# Changing a nanobody against a DUF4251 domain protein

The target is a DUF4251 domain-containing protein from Flavobacteriales.

Target sequence: MFLTSCFSTRSVIDDNFLVDDSSYSIEGNYSITFYFPQPYGEMYADLEIYFEDNDIKSKVYWFDGEEYILIKINKTELIDNTVFIDLVDQEVGNVEMEVYFVDANSISGFYAGQFRLKGERIK

Starting nanobody (the binder), numbered sequentially along its chain: QVQLQESGGGVVGPGGSLRLACAFSGRTSSIKIMAWFRQTPGEERDFVAAIKVGSGSTSYGDFVEGRFTITRDNAKNTVNLQMNFLKPEDTADYYCAASTNRVPYPGDLYWGQGTQVTVSS

Backbone model:
Amino acid sequence: MFLTSCFSTRSVIDDNFLVDDSSYSIEGNYSITFYFPQPYGEMYADLEIYFEDNDIKSKVYWFDGEEYILIKINKTELIDNTVFIDLVDQEVGNVEMEVYFVDANSISGFYAGQFRLKGERIK
Amino acid sequence: QVQLQESGGGVVGPGGSLRLACAFSGRTSSIKIMAWFRQTPGEERDFVAAIKVGSGSTSYGDFVEGRFTITRDNAKNTVNLQMNFLKPEDTADYYCAASTNRVPYPGDLYWGQGTQVTVSS
């Protein structure tokens, strides 16, 4: 993740009020837990956030119980401190994930506007 | 379409054991979750146990307190519920359920017809 670690977050938004002295970028890999009602329960995915040519991008790998499956992403947007990910769930169609950065290592959010998710940075 | 048929219900004394089975038929290859629920007259159905087909991971309702075990038969289209240390409070109709989805949406569960478990002194 070489090019985006140094400048992409800064340059993307001309963010005058954000000198990144917090010493973290939102780029990275996160382990996600979804909290669905029973009998669905806890479900898992990996989320990657990165920048490509000043555009925020994401990848979501859904854990099917044996392997991680890459999910089609229609759009990724950063608005304020929230990342919105429009994805195509294999079973229910178009779904939006909202991801809030709690701190350098932790995220919180919602799947489909109602099911809570939490995550932790992996690397 | 998936069909579910429960068996193994009956009458047992407190502290006893029963083993329920659920046979799945039809388009069973699409099943992602197999589960047990229970219901007493006038109550909503309570979650008892679930097993995820892919990972084999299990979950249980709080009232189970380690007394029940859900297992999936390896090569068969069946799921079992071993119930130990049964209490009068466990008296209910037990329903097998299945979902072809990993995530919830309305009307996505298939249900069996139920099997009665009665725990009485």

All structures here are computer models, and all binding effects are predicted from their interfaces, not measured.

## Round 1: Arg102 to Gly

What happens when Arg102, in the binder's CDR3 loop, becomes glycine?

Prediction: Binding is expected to be weaker than for the starting design, which remains the running best. The arginine forms a salt bridge and a backbone hydrogen bond with target Glu91 and lies against Met43 and Asp64. Glycine only grazes Asp64. The binder also shifts, trading contacts with target Phe36, Pro37 and Phe115 for Asp89 and Ala112. A long, positive side chain probably suits this acidic patch.

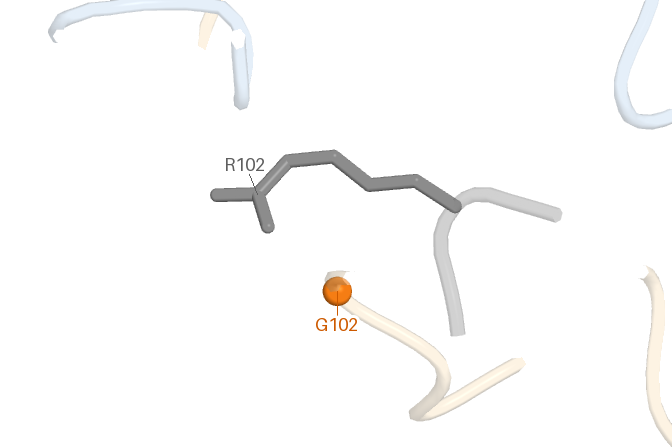
Arg102 to Gly, with the old binder laid onto the new pose and no target residue near enough to draw; close-ups show old side chains in gray, new ones in orange and target residues in blue. Each close-up shows one of several predicted models, with close polar atoms joined by dashes; the text follows the consensus of the predictions, so the two can differ.

## Round 2: Arg102 to Asp

How does a negative charge fare at the same position?

Prediction: Predicted affinity decreases sharply, and the change is dropped. The model finds no reliable pose. Aspartate cannot replace the salt bridge to target Glu91, and is probably repelled by both Glu91 and Asp64.

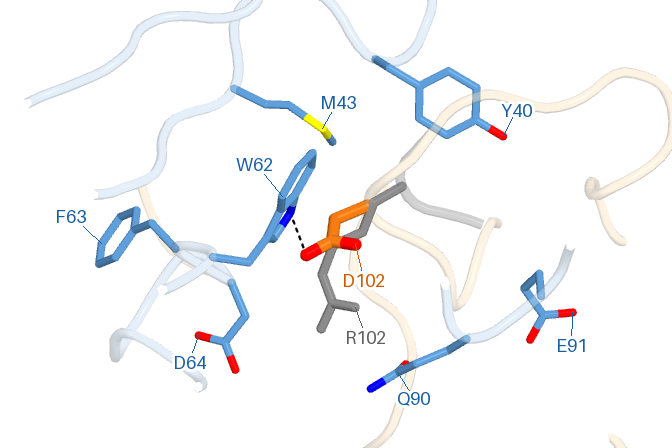
Arg102 to Asp, with target residues including Met43, Asp64 and Glu91.

## Round 3: Asn101 to Asp and Pro104 to Trp

What follows from adding an acid and a large aromatic side chain to CDR3?

Prediction: This variant is expected to be a much weaker binder and is set aside. In the running best, Asn101 rests against target Glu91, while Pro104 nestles among target Phe36, Pro37, Tyr40 and Phe115. The variant cannot be placed with confidence. Charge repulsion and crowding are both plausible, but the pair does not separate them.

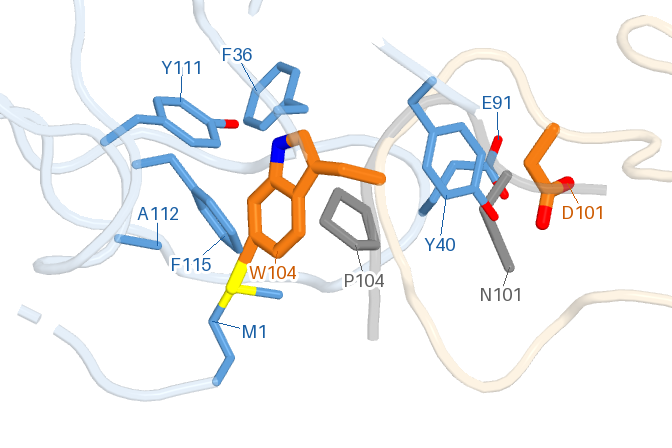
Asn101 to Asp and Pro104 to Trp, with target residues including Phe36, Tyr40 and Glu91.

## Round 4: Leu109 to Phe

What does an aromatic ring do at position 109 of CDR3?

Prediction: Predicted binding is far weaker, so leucine stays. It touches target Pro39, which is also surrounded by binder Ile33, Ala35, Phe37, Phe47 and Ala50. No dependable pose emerges with phenylalanine, whose rigid ring may not fit this close hydrophobic packing.

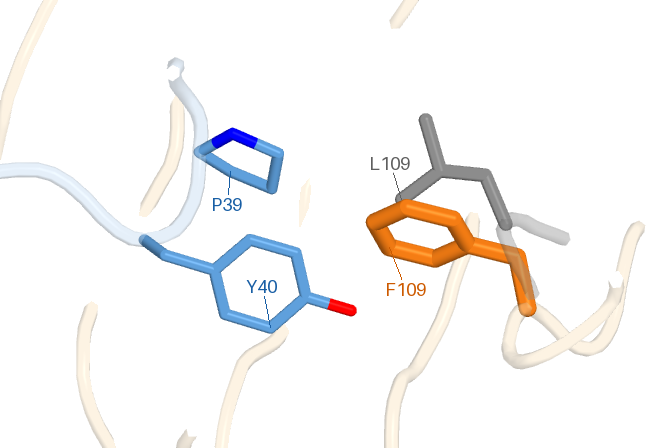
Leu109 to Phe, with target Pro39 and Tyr40.

## Round 5: Thr100 to Ser and Pro104 to Ile

How does CDR3 respond to a smaller polar residue paired with a branched hydrophobic one?

Prediction: The pair is expected to reduce affinity greatly and is not kept. Binder Thr100 only brushes target Glu91, whereas Pro104 sits in an aromatic cluster. That makes the lost proline the likelier cause, though neither change is isolated and the new pose is too uncertain to read.

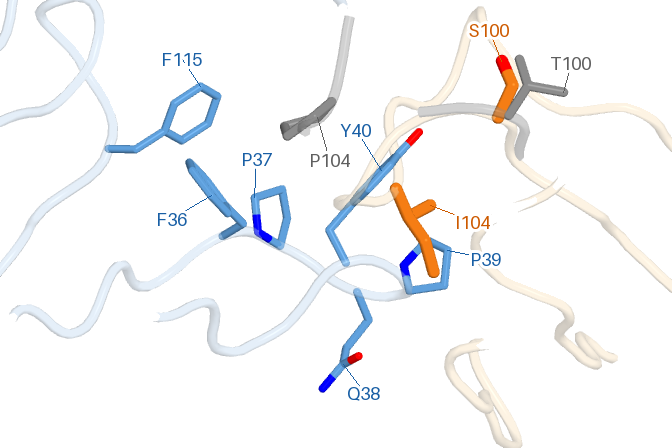
Pro104 to Ile, from the variant also carrying Thr100 to Ser, laid onto the earlier pose near target Phe36, Tyr40 and Phe115.

## Round 6: Ile33 to Phe and Pro104 to Trp

What is the effect of enlarging side chains in both CDR1 and CDR3?

Prediction: Predicted affinity decreases steeply, leaving the running best unchanged. Binder Ile33 lies against target Pro39 and Tyr40, and Pro104 also meets Tyr40. Bigger rings could crowd this target loop, but the model settles on no trustworthy arrangement, and either change could be responsible.

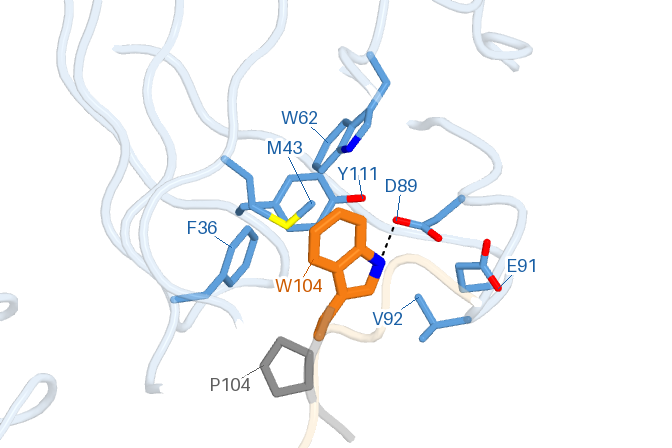
Pro104 to Trp, from the variant also carrying Ile33 to Phe, with target residues including Phe36, Trp62 and Tyr111.

## Round 7: Asn101 to Gln

Does lengthening this CDR3 amide by one carbon matter?

Prediction: Predicted affinity is about the same, and asparagine is retained. Glutamine rests against target Glu91 just as asparagine does, although binder Arg102 loses its packing there. In this pose, either neutral amide seems acceptable.

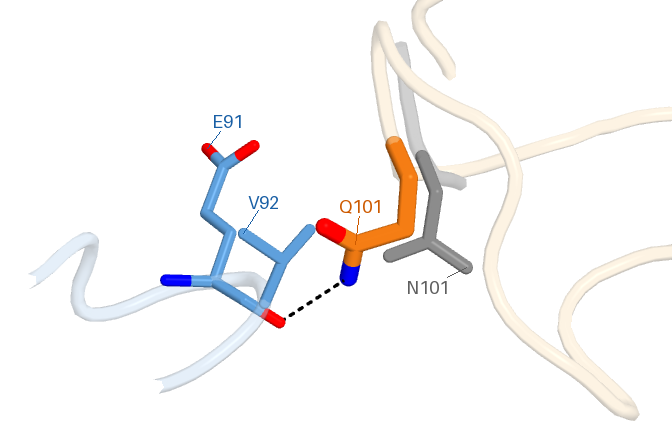
Asn101 to Gln, with target Glu91 and Val92.

## Round 8: Pro104 to Leu

What happens when leucine replaces this CDR3 proline, with nothing else altered?

Prediction: The result is expected to be a far weaker binder, so proline stays. No convincing pose remains. Leucine is hydrophobic enough for target Phe36, Tyr40 and Phe115, which suggests that proline supplies something more, such as its compact shape or its restraint on the backbone.

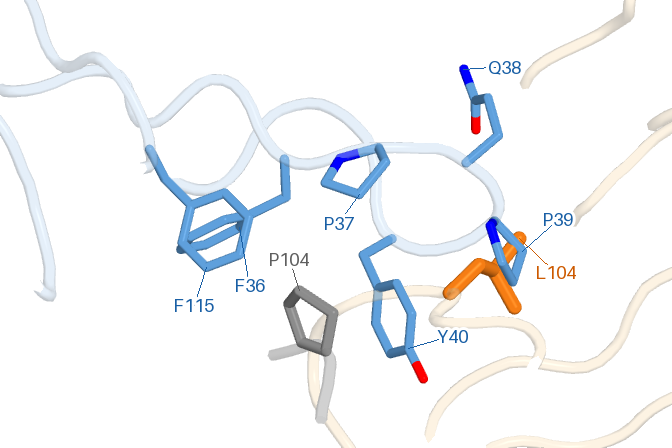
Pro104 to Leu, laid onto the earlier pose near target Phe36, Pro37, Tyr40 and Phe115.

## Round 9: Ser55 to Thr

What does an extra methyl group do in CDR2?

Prediction: Predicted binding is essentially unchanged, and the running best keeps serine. Both residues touch Gly65 in a target loop, and the methyl finds no new partner.

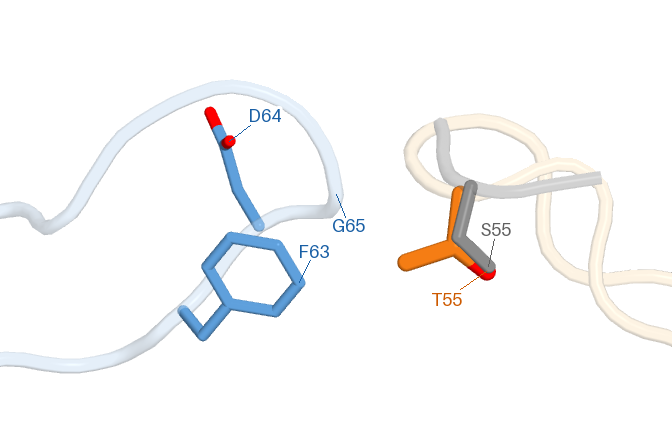
Ser55 to Thr, with target Phe63, Asp64 and Gly65.

## Round 10: Pro104 to Phe

How does phenylalanine fare at position 104 of CDR3?

Prediction: This change is expected to reduce affinity severely and is discarded. Stacking with target Phe36, Tyr40 or Phe115 is chemically conceivable, yet the modelled pose is unreliable. As with leucine, hydrophobicity seems no substitute for proline's geometry.

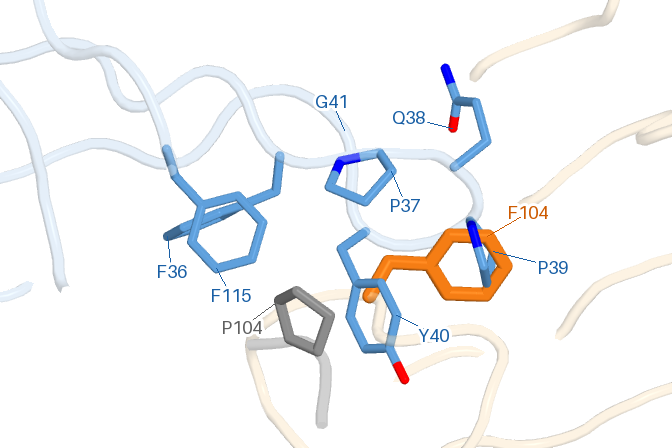
Pro104 to Phe, laid onto the earlier pose near target Phe36, Tyr40 and Phe115.

## Round 11: Ser59 to Gly and Pro104 to Ala

What comes of shrinking one residue in CDR2 and another in CDR3?

Prediction: Predicted binding is much weaker, and the starting design is still the running best. Glycine lacks the hydroxyl with which binder Ser59 hydrogen bonds to target Gln38, and alanine lacks the ring that meets the target's aromatic cluster. The variant has no well-defined pose, and the loss cannot be assigned to either change.

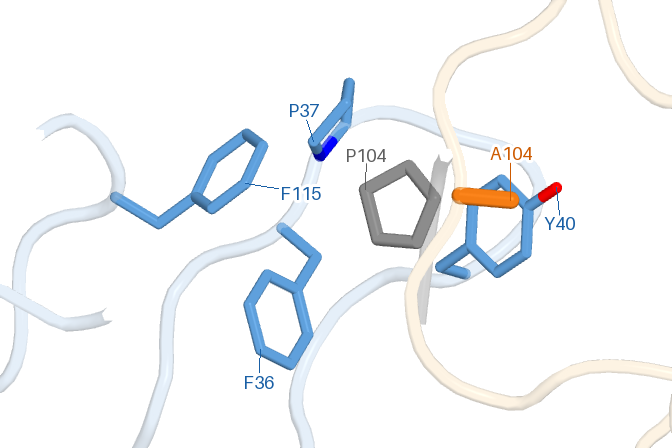
Pro104 to Ala, from the variant also carrying Ser59 to Gly, laid onto the earlier pose near target Phe36, Pro37, Tyr40 and Phe115.

## Round 12: Val103 to Gly and Asp108 to Leu

What happens when CDR3 loses a branched side chain and swaps an acid for leucine?

Prediction: Predicted affinity increases greatly, and this variant becomes the running best. Binder Val103 gives up packing with target Phe36, Trp62 and Val92 and a backbone hydrogen bond to Glu91; glycine only skims Trp62 and Asp89. Position 108 exchanges a hydrogen bond to target Tyr40 for packing against Glu91.

The pose shifts as well. Binder Lys32 now meets target Asp64 and forms a salt bridge with Glu66, and the backbone of binder Asn101 hydrogen bonds to target Trp62. Binder Ser55 leaves target Gly65, and Arg102 leaves Met43. Glycine may let the loop rearrange, and shedding a negative charge may suit this acidic surface, but neither change can take the credit alone.

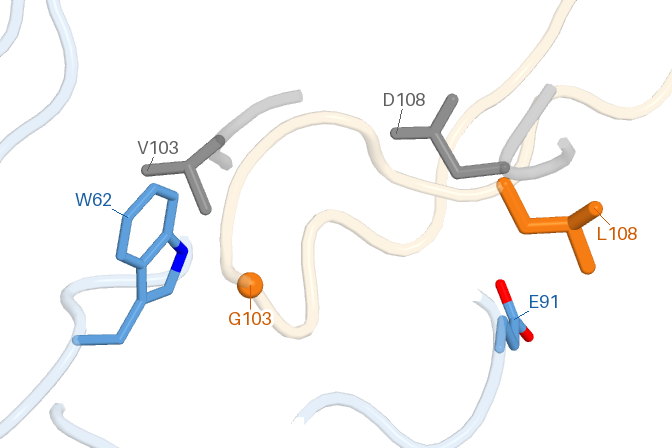
Val103 to Gly and Asp108 to Leu, with the old binder laid onto the new pose near target Trp62 and Glu91.

## Round 13: Arg102 to Pro

With Gly103 and Leu108 in place, what does proline do at binder position 102?

Prediction: Predicted binding is weaker, so arginine is kept. In this pose it only just reaches target Trp62, Ile69 and Ile71. Proline makes a backbone hydrogen bond to Trp62, and binder Lys32 gains a salt bridge to target Asp64. However, binder Asn101 loses its hydrogen bonding to Trp62, and binder Lys52 leaves target Met43. As in rounds 1 and 2, giving up a positive charge on an acidic surface may contribute.

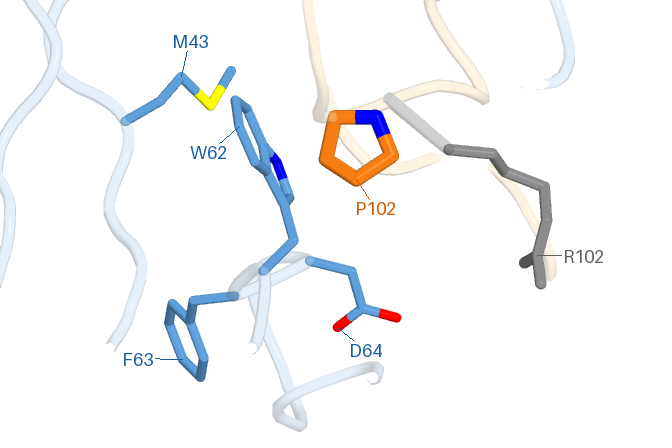
Arg102 to Pro, with the old binder laid onto the new pose near target Met43, Trp62, Phe63 and Asp64.

## Round 14: Asn101 to Pro

What does proline do one position earlier in CDR3?

Prediction: This variant is expected to be a stronger binder and takes over as the running best. Asparagine hydrogen bonds to target Trp62 and the backbone of Asp64, whereas proline simply packs against Trp62, a strand residue. Binder Lys32 gains a salt bridge to target Asp64, Arg102 reaches Gln90, and Pro104 reaches Phe34, while contacts with target Met43, Tyr40 and Leu87 are lost. The contacts alone do not explain the gain; proline may hold the loop in a suitable shape.

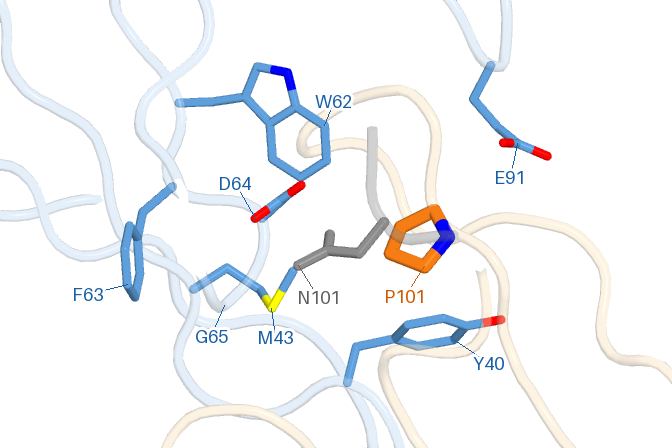
Asn101 to Pro, with target residues including Trp62, Asp64 and Gly65.

## Round 15: Gly103 to Pro

How does CDR3 respond when a flexible glycine becomes a rigid proline?

Prediction: The change is expected to enhance affinity and is carried into the running best. Where glycine hardly meets target Trp62 and Asp89, proline sits against Trp62 and Ile71. Binder Arg102 gains a salt bridge to target Asp89, Pro104 regains Leu87, and Pro101 moves from Trp62 to Asp64. Binder Lys32 loses its salt bridge to Asp64, and Ala35 parts from target Pro39. A compact ring probably fills this hydrophobic spot while steadying the loop.

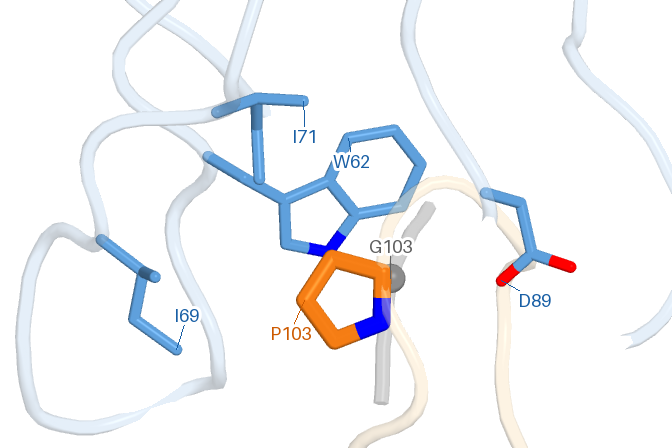
Gly103 to Pro, with target Trp62, Ile69, Ile71 and Asp89.

## Round 16: Ser59 to Gln and Pro103 to Trp

What follows from a longer polar residue in CDR2 and a larger ring in CDR3?

Prediction: Predicted affinity decreases heavily, and neither change is adopted. Glutamine preserves the hydrogen bond to target Gln38. Tryptophan keeps target Trp62 and Ile71 and extends to Leu87, Val88 and Asp89, but binder Pro104 loses Leu87 and Val88, and Pro101 loses Asp64. The bulky ring may displace its neighbors, although it is not tested alone. A side chain that touches more of the target need not improve the design.

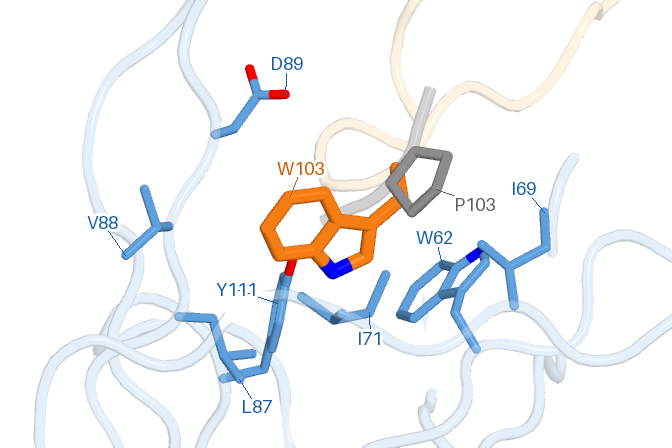
Pro103 to Trp, from the variant also carrying Ser59 to Gln, with target residues including Trp62, Ile71, Leu87 and Val88.

## Round 17: Lys32 to Glu

What is the effect of reversing this charge in CDR1?

Prediction: Predicted binding is much weaker, so lysine stays. Glutamate still touches target Asp64 but loses the salt bridge to Glu66, and probably repels both acids. Farther away, binder Tyr105 loses its hydrogen bond to the backbone of target Gly93 and its contact with Val95, while binder Pro104 gains packing with target Tyr111.

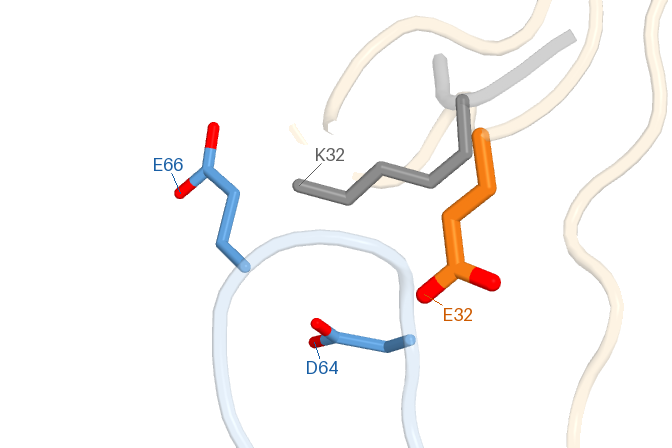
Lys32 to Glu, with target Asp64 and Glu66.

## The final design

The overall best is the design from round 15, which differs from the start by Asn101 to Pro, Val103 to Pro and Asp108 to Leu. Its predicted binding is far stronger, and its interface is modelled with confidence.

Final sequence: QVQLQESGGGVVGPGGSLRLACAFSGRTSSIKIMAWFRQTPGEERDFVAAIKVGSGSTSYGDFVEGRFTITRDNAKNTVNLQMNFLKPEDTADYYCAASTPRPPYPGLLYWGQGTQVTVSS

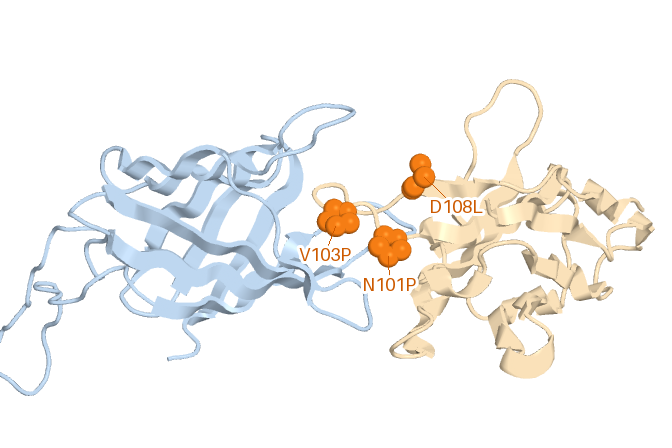
The final complex, with the target in pale blue, the binder in pale orange and side chains that differ from the start as orange spheres.

## What this target wants from a binder

The predictions favor positive side chains facing the target's acidic loops: binder Lys32 at Glu66, and binder Arg102 at Asp89 and Glu91.

They also favor a compact, proline-rich CDR3. Binder Pro101 meets target Asp64, Pro103 covers Trp62 and Ile71, and Pro104 lies against Leu87, Val88, Asp89 and Val95, with a backbone hydrogen bond to Tyr111. Binder Tyr105 and Pro106, never varied, extend the packing to target Val92 and Phe36 respectively. Leu108 arrives only as part of a pair and makes no clear contact in the final model, so its own value is uncertain.

Target Gln38, Pro39 and Tyr40 anchor both the starting and final interfaces. They are held by hydrophobic binder residues Ile33, Phe37, Phe47, Ala50 and Leu109, with hydrogen bonds from Lys52, Ser59 and, in the final model, the Gly107 backbone.

The predictions argue against acids at binder positions 32 and 102, against giving up Arg102, and, less certainly, against tryptophan at 103. In the starting pose, where these are tested, they also disfavor phenylalanine at 109 and every variant that replaces Pro104.